The target is an RxLR effector protein from Phytophthora, with this sequence: MWAKNTHVVKSLVDTRKVAKAKKLYTQGASYHAFLKANISPEQLYRALDLERDMRNAMKFDGNWASLHNNPRFMIWRKYDTIWTGVQNKKMGVV

Our starting binder is a nanobody, numbered sequentially along its chain: QVQLVESGGGLVQPGRSLRLSCAASGYTFSFSFAAWYRQAPGKQRELVASIHSDGSPNYADSVKGRFTISRDNGKNTVYLQMNSLKPEDTAVYYCNVRPRDYWGQGTQVTVSS

Predicted structure:
Amino acid sequence: MWAKNTHVVKSLVDTRKVAKAKKLYTQGASYHAFLKANISPEQLYRALDLERDMRNAMKFDGNWASLHNNPRFMIWRKYDTIWTGVQNKKMGVV
Amino acid sequence: QVQLVESGGGLVQPGRSLRLSCAASGYTFSFSFAAWYRQAPGKQRELVASIHSDGSPNYADSVKGRFTISRDNGKNTVYLQMNSLKPEDTAVYYCNVRPRDYWGQGTQVTVSS
């Protein structure tokens, strides 16, 4: 048995959230829609396939700077800022 | 608030070892890259080693075979084991995590007789 029930449940939920994020992105949804769907920044990162862009960026330090011209990365970055602000308010961190 | 705190630097003789740690507080991102950079006086900051959350490392040629990067995602900590230290390794060492691009304040490593 390679995984506990809790791990399997988290994996299945994560997969559904990534698919939802892809759908919302394709539909041109607002950042609010992502928040309402409880899409985490990590799930959006996966949905936008940014891991591939990041691996390429980490081959040369200059490629990191170029990543900031990628519209998918900038959408993710904006959402990450918004999400973090919402989570900080929920945890009493202002 | 997200903070990266480096530790483990110091003054050592050539041929000795040091282990650097970078502990992140308030940060979790399972698909992140963590990296160690270094900057010697009068030189540009350079990438020393990086590691993906899946454990895949990358090293600068100047440190291959001597330095080992590792991470413990459960402790939000990244390590740099530095063996066979040389005077040329003298620098301030910084940890960095991406994609959120957080930096530590650095820890001094000095290798001198």

Every structure and binding verdict here comes from prediction, and none has been measured.

Round one puts tyrosine in place of His52, in the nanobody's CDR2, and is predicted to impair binding. The histidine hydrogen-bonds to the target's Glu51 and Arg55, whereas tyrosine only rests against them. The binder's Ser53 picks up a bond to Glu51, but apparently that does not compensate. The starting design remains our template, the design we build on.

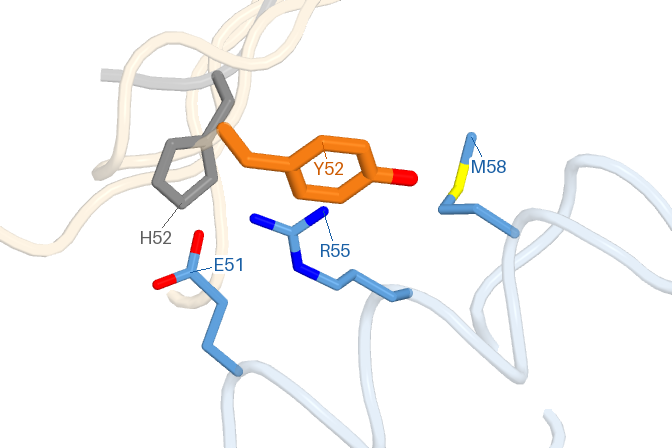
Tyrosine (orange) in place of His52 (gray), with the target's Glu51, Arg55 and Met58 (blue). The close-ups each come from a single predicted structure, whose polar contacts are dashed; the text goes by what most predictions agree on, which may be fewer bonds.

In round two we have histidine in place of Phe33, in CDR1, and this is predicted to improve binding. Both rings lie against the target's Met54 and Met58, but histidine also hydrogen-bonds to its Tyr45. The binder's His52 meanwhile trades its earlier hydrogen bonds for one to the backbone of target Glu51. A ring that can both pack and bond seems to suit this partly polar surface, and His33 joins the template.

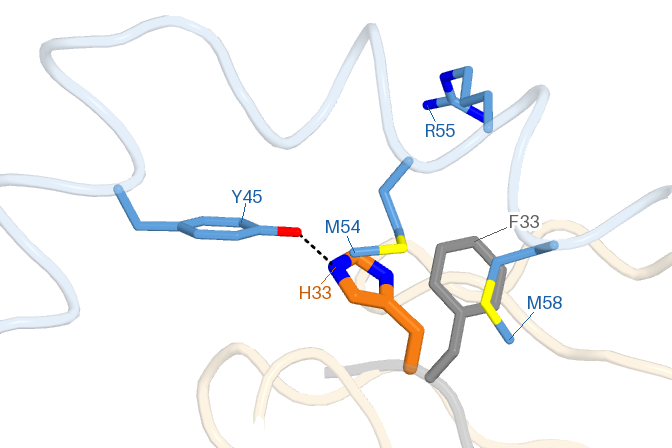
Histidine in place of Phe33, with target Tyr45, Met54, Arg55 and Met58.

Round three combines aspartate in place of Phe31, in CDR1, with serine in place of Arg100, in CDR3. The pair is predicted to impair binding severely. In the template, Phe31 nestles against the target's Glu42, Tyr45 and Trp76, while Arg100 forms a salt bridge with its Asp80. The variant cannot be placed reliably on the target. An acid beside Glu42 looks unfavorable, but either substitution could be responsible.

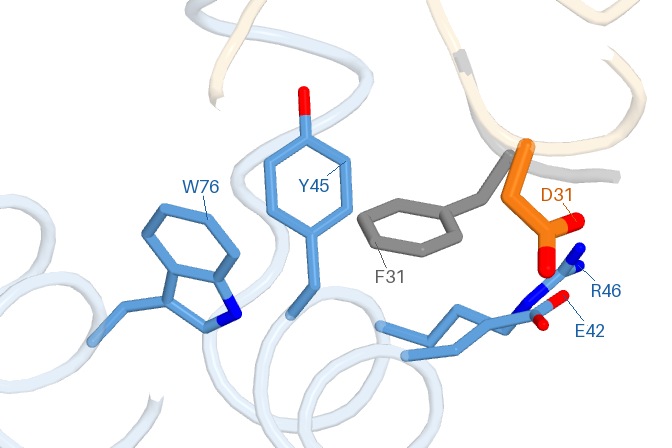
Aspartate in place of Phe31, laid onto the template's pose, with target Glu42, Tyr45, Arg46 and Trp76.

Leucine in place of Arg98, in CDR3, makes round four, and is predicted to impair binding greatly. Leucine keeps the arginine's packing against target Met54, Met58 and Trp64. It cannot supply the salt bridge to target Asp61 or the hydrogen bond to the backbone of Ala57, and the binder's Tyr37 lets go of Asp61 too. This pose probably relies on those polar links.

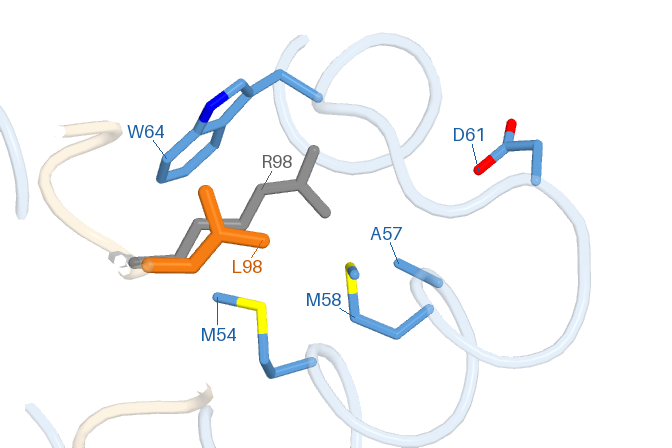
Leucine in place of Arg98, with target Met54, Ala57, Met58, Asp61 and Trp64.

For round five, arginine in place of Ser53, in CDR2, is predicted to impair binding sharply. The serine only grazes the target's Glu51. Arginine reaches target Glu42 for a salt bridge, but comes close to the positive Arg46 as well, and the binder's Ser30 loses its hydrogen bond to Glu42. The new ion pair may cost more than it brings.

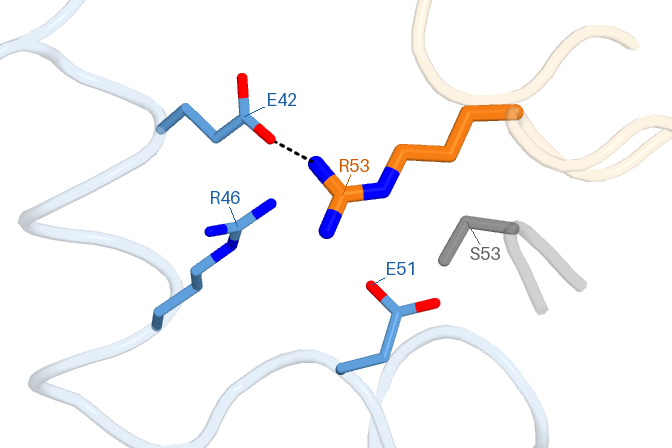
Arginine in place of Ser53, with target Glu42, Arg46 and Glu51.

Round six moves next door, with glycine in place of Asp54, which is predicted to impair binding. Aspartate makes a salt bridge with the target's Arg55, while glycine has no lasting contact. The bond from binder His33 to target Tyr45 also disappears, suggesting that the bridge helps steady its surroundings.

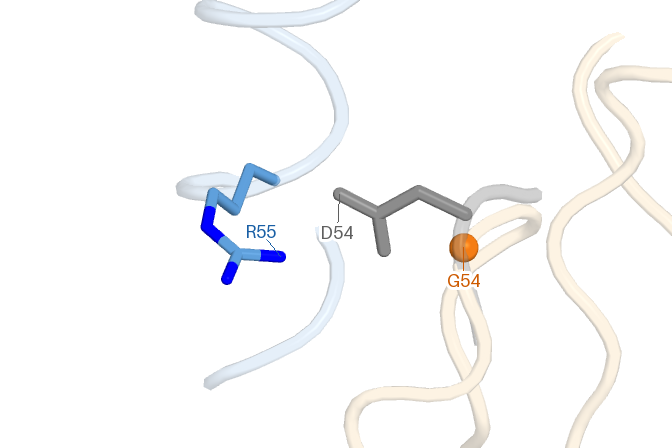
Glycine in place of Asp54, with target Arg55.

With isoleucine in place of Arg98, round seven is predicted to impair binding severely. No dependable pose emerges, so we cannot inspect new contacts. Like leucine, isoleucine is branched and uncharged, and it presumably cannot replace the arginine's reach to target Ala57 and Asp61.

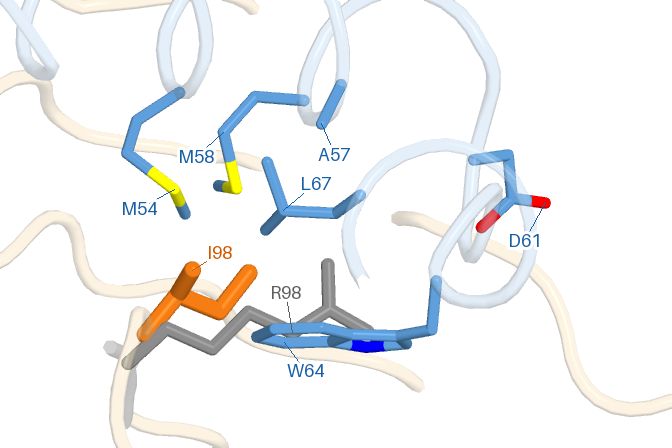
Isoleucine in place of Arg98, with target Met54, Ala57, Met58, Asp61, Trp64 and Leu67.

Round eight, aspartate in place of Pro99 in CDR3, is predicted to impair binding greatly. Proline sits among the target's aromatic Tyr45, Phe73 and Trp76. The variant's placement is uncertain, but burying a charge among those rings is likely to be costly, and the loop also gives up proline's stiffness.

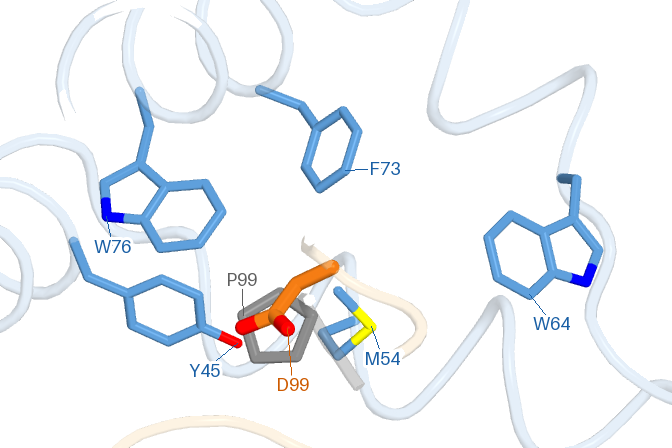
Aspartate in place of Pro99, with target Tyr45, Met54, Trp64, Phe73 and Trp76.

Round nine brings aspartate in place of His52 and methionine in place of Arg98. Together they are predicted to improve binding. Where histidine leaned on target Glu51 and Arg55, aspartate forms a salt bridge with Arg55. Methionine gives up the links to target Ala57 and Asp61 and lies against Met54, Trp64 and now Phe73. The nanobody shifts, and its His33 switches its hydrogen bond from target Tyr45 to Glu51 while meeting Trp64.

Why can Arg98 go this time? Perhaps flexible, unbranched methionine fits where leucine and isoleucine do not, or perhaps Asp52 supports a pose that has no need of the arginine. Neither substitution is tested alone, and both enter the template.

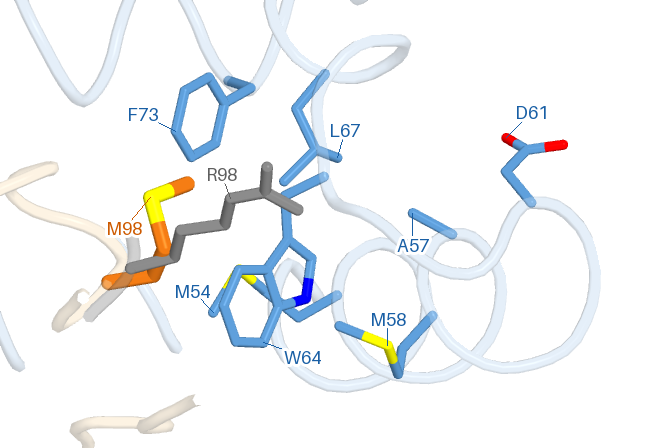
Methionine in place of Arg98, with target Met54, Ala57, Met58, Asp61, Trp64, Leu67 and Phe73.

In round ten, glycine in place of Arg100 is predicted to impair binding heavily. We lose the packing against target Trp76 and Asp80, along with the salt bridge to Asp80. The glycine backbone bonds to target Arg77, and the binder's Tyr102 bonds to Asp80, but these seem poor replacements for a long, charged side chain.

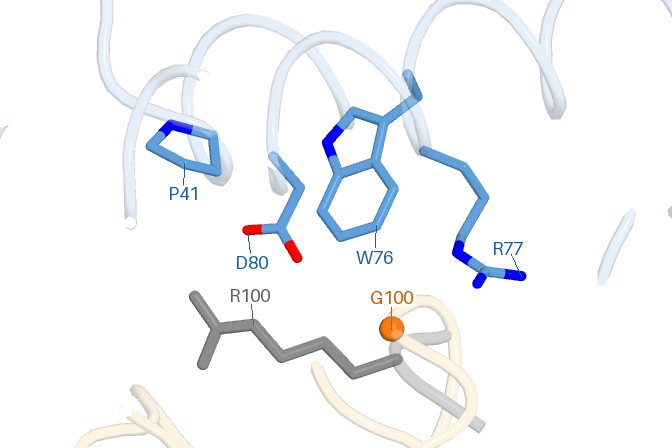
Glycine in place of Arg100, with target Pro41, Trp76, Arg77 and Asp80.

Round eleven pairs tyrosine in place of Asp54 with proline in place of Gly55, both in CDR2, and is predicted to impair binding sharply. In this template the aspartate bridges to target Lys10 and Arg55. Tyrosine merely leans on target Glu51, and proline brushes Asn5 where glycine had no regular partner. The binder's Asp52 also ends up near the like charge of Glu51. Poorer charge pairing is a plausible cause, though proline may strain the loop too.

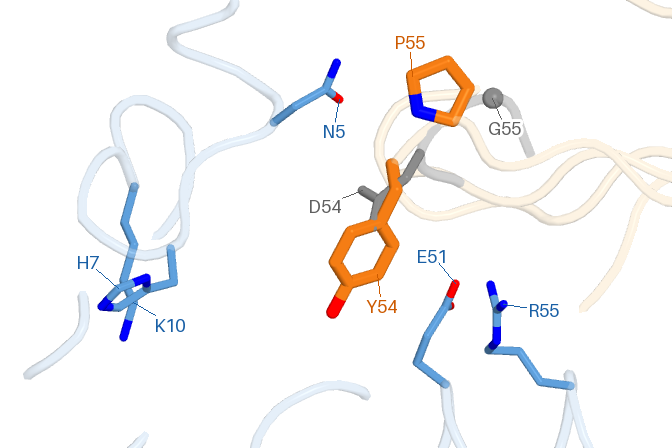
Tyrosine in place of Asp54 and proline in place of Gly55, with target Asn5, His7, Lys10, Glu51 and Arg55.

Valine in place of Ala34, in CDR1, is round twelve, and predicted binding is essentially unchanged. Either side chain only skims the target's Trp64, so the added bulk seems to find nothing to do. The template keeps alanine.

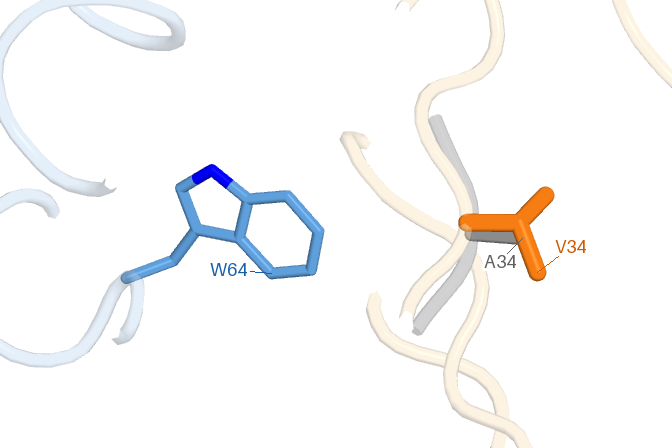
Valine in place of Ala34, with target Trp64.

Round thirteen puts isoleucine in place of Thr28, also in CDR1, and is predicted to improve binding. Neither residue stays in contact with the target. Elsewhere, the binder's framework Tyr37 comes to rest on target Asn63, but the contacts do not really explain the gain. Ile28 is carried into the template.

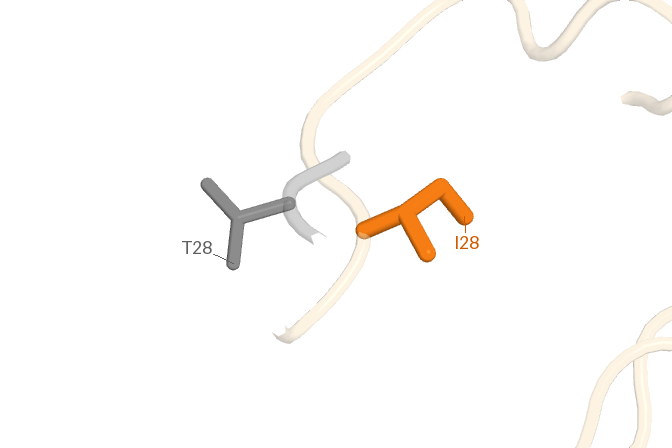
Isoleucine in place of Thr28, with no target residue near enough to draw.

For round fourteen we have glutamine in place of Asp101, in CDR3, which is predicted to impair binding greatly. Both residues make only glancing contact with target His68 and Arg77, yet the nanobody moves, bringing its His33 against target Arg55. Aspartate might help shape the loop, though the contacts leave the cause open.

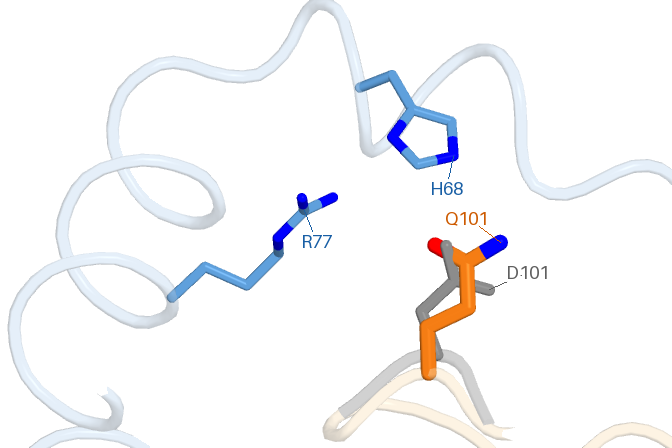
Glutamine in place of Asp101, with target His68 and Arg77.

Round fifteen, with aspartate in place of Arg100, is predicted to impair binding severely. Arginine pairs with target Asp80 and hydrogen-bonds to Thr84. Aspartate holds on to neither, and would be expected to repel Asp80. The pose changes, and new contacts from the binder's Phe29 and Ser30 to target Glu42 apparently fall well short of making up the loss.

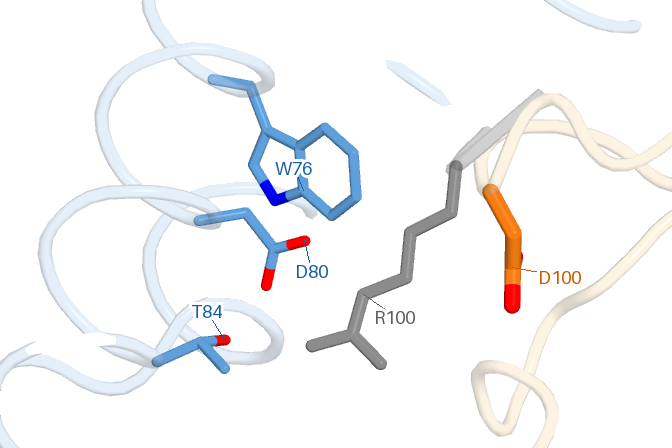
Aspartate in place of Arg100, with target Trp76, Asp80 and Thr84.

In round sixteen, leucine in place of Pro57, in CDR2, comes with tryptophan in place of Asp101. The combination is predicted to impair binding heavily. Position 57 stays clear of the target, and tryptophan loses even the aspartate's light touch. The binder's His33 and Ala35 both come away from target Trp64, which may explain the damage, though we cannot assign it to one substitution.

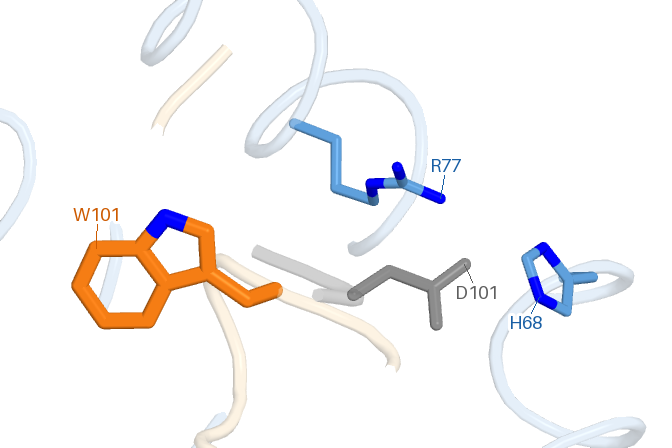
Tryptophan in place of Asp101, with target His68 and Arg77.

Arginine in place of Gly55 and threonine in place of Asp101 make up round seventeen, and are predicted to impair binding sharply. Neither newcomer engages the target, and only the aspartate's faint contact with target His68 and Arg77 is lost. That explains little, although removing Asp101 again accompanies a setback.

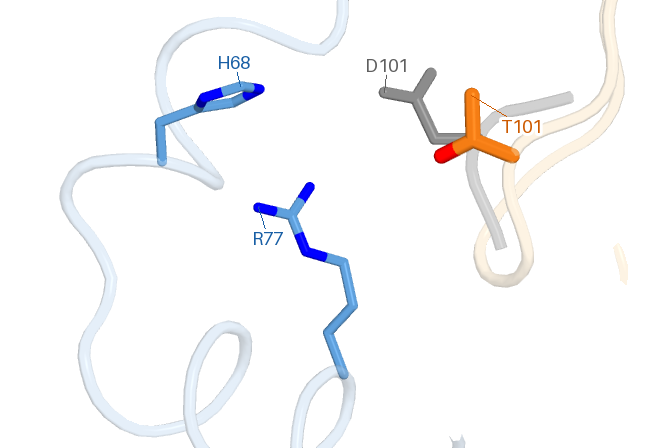
Threonine in place of Asp101, with target His68 and Arg77.

Round eighteen has tyrosine in place of Ala35, in CDR1, and glutamate in place of Asp101. This is predicted to impair binding. Tyrosine keeps alanine's contact with target Trp64 and adds Lys59, while the longer acid hydrogen-bonds to target His68. But the binder repositions, its His33 leaving Trp64 and its Tyr37 and Leu47 leaving target Asn63 and Gly62. The local gains seem to come at the expense of the wider fit.

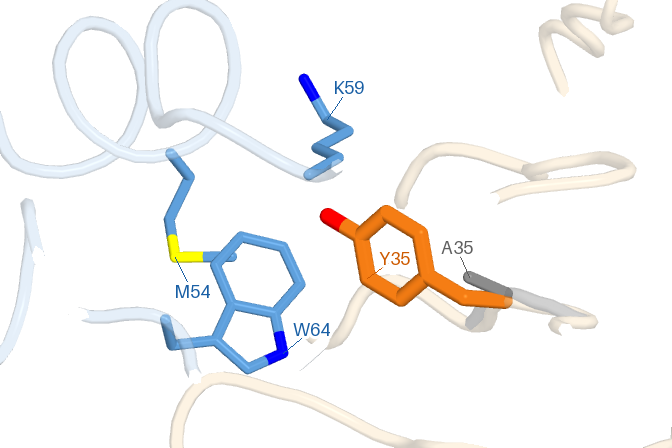
Tyrosine in place of Ala35, the template laid onto the new pose, with target Met54, Lys59 and Trp64.

In round nineteen, arginine in place of Ser50 and threonine in place of Pro57, both in CDR2, are predicted to impair binding greatly. Arginine lies on target Met58 as serine did, and position 57 still has no partner. New contacts form with target Trp2, but the binder's Ala35, Tyr37 and Asp52 lose their packing on target Trp64, Asn63 and Arg55. Extra bulk or a looser loop could be responsible.

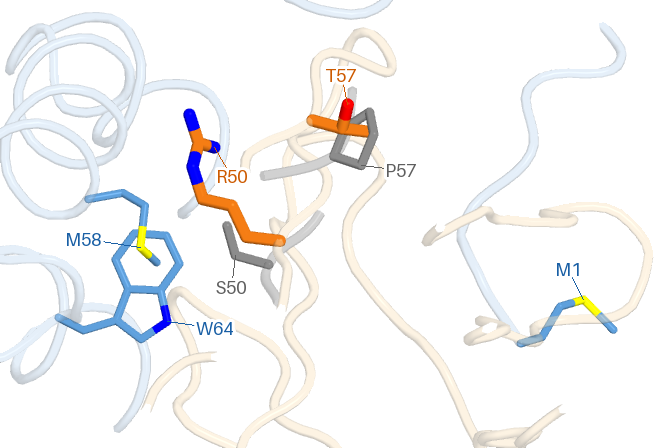
Arginine in place of Ser50 and threonine in place of Pro57, with target Met1, Met58 and Trp64.

The best design is therefore the template from round thirteen, carrying Ile28, His33, Asp52 and Met98. It is predicted to bind far better than the starting nanobody, with a confidently modelled interface, and it reads: QVQLVESGGGLVQPGRSLRLSCAASGYIFSFSHAAWYRQAPGKQRELVASIDSDGSPNYADSVKGRFTISRDNGKNTVYLQMNSLKPEDTAVYYCNVMPRDYWGQGTQVTVSS

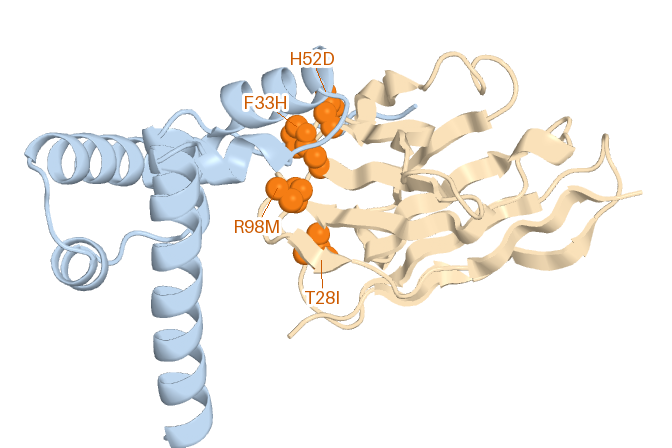
The whole final complex, target in pale blue and binder in pale orange, with the substituted side chains as orange spheres.

So what does this target want from a binder? The predictions favor a nonpolar center, with binder Phe31 and Pro99 against target Tyr45 and Trp76, and Met98 against target Met54, Trp64 and Phe73. Beside it, they prefer histidine at binder position 33, able both to pack and to hydrogen-bond. Around that center they favor complementary charges: aspartates at 52 and 54 facing target Arg55, and arginine at 100 facing target Asp80. The evidence for Asp52 and Met98 applies to them as a pair. The binder's Ile28 and Asp101 are favored too, for reasons the contacts do not reveal.

The predictions argue against acids in the aromatic patch, leucine or isoleucine alone at binder position 98, tyrosine at 52, arginine at 53, and removing the charge at 54 or 100. They also discourage gaining new contacts at the price of the packing around the target's Trp64.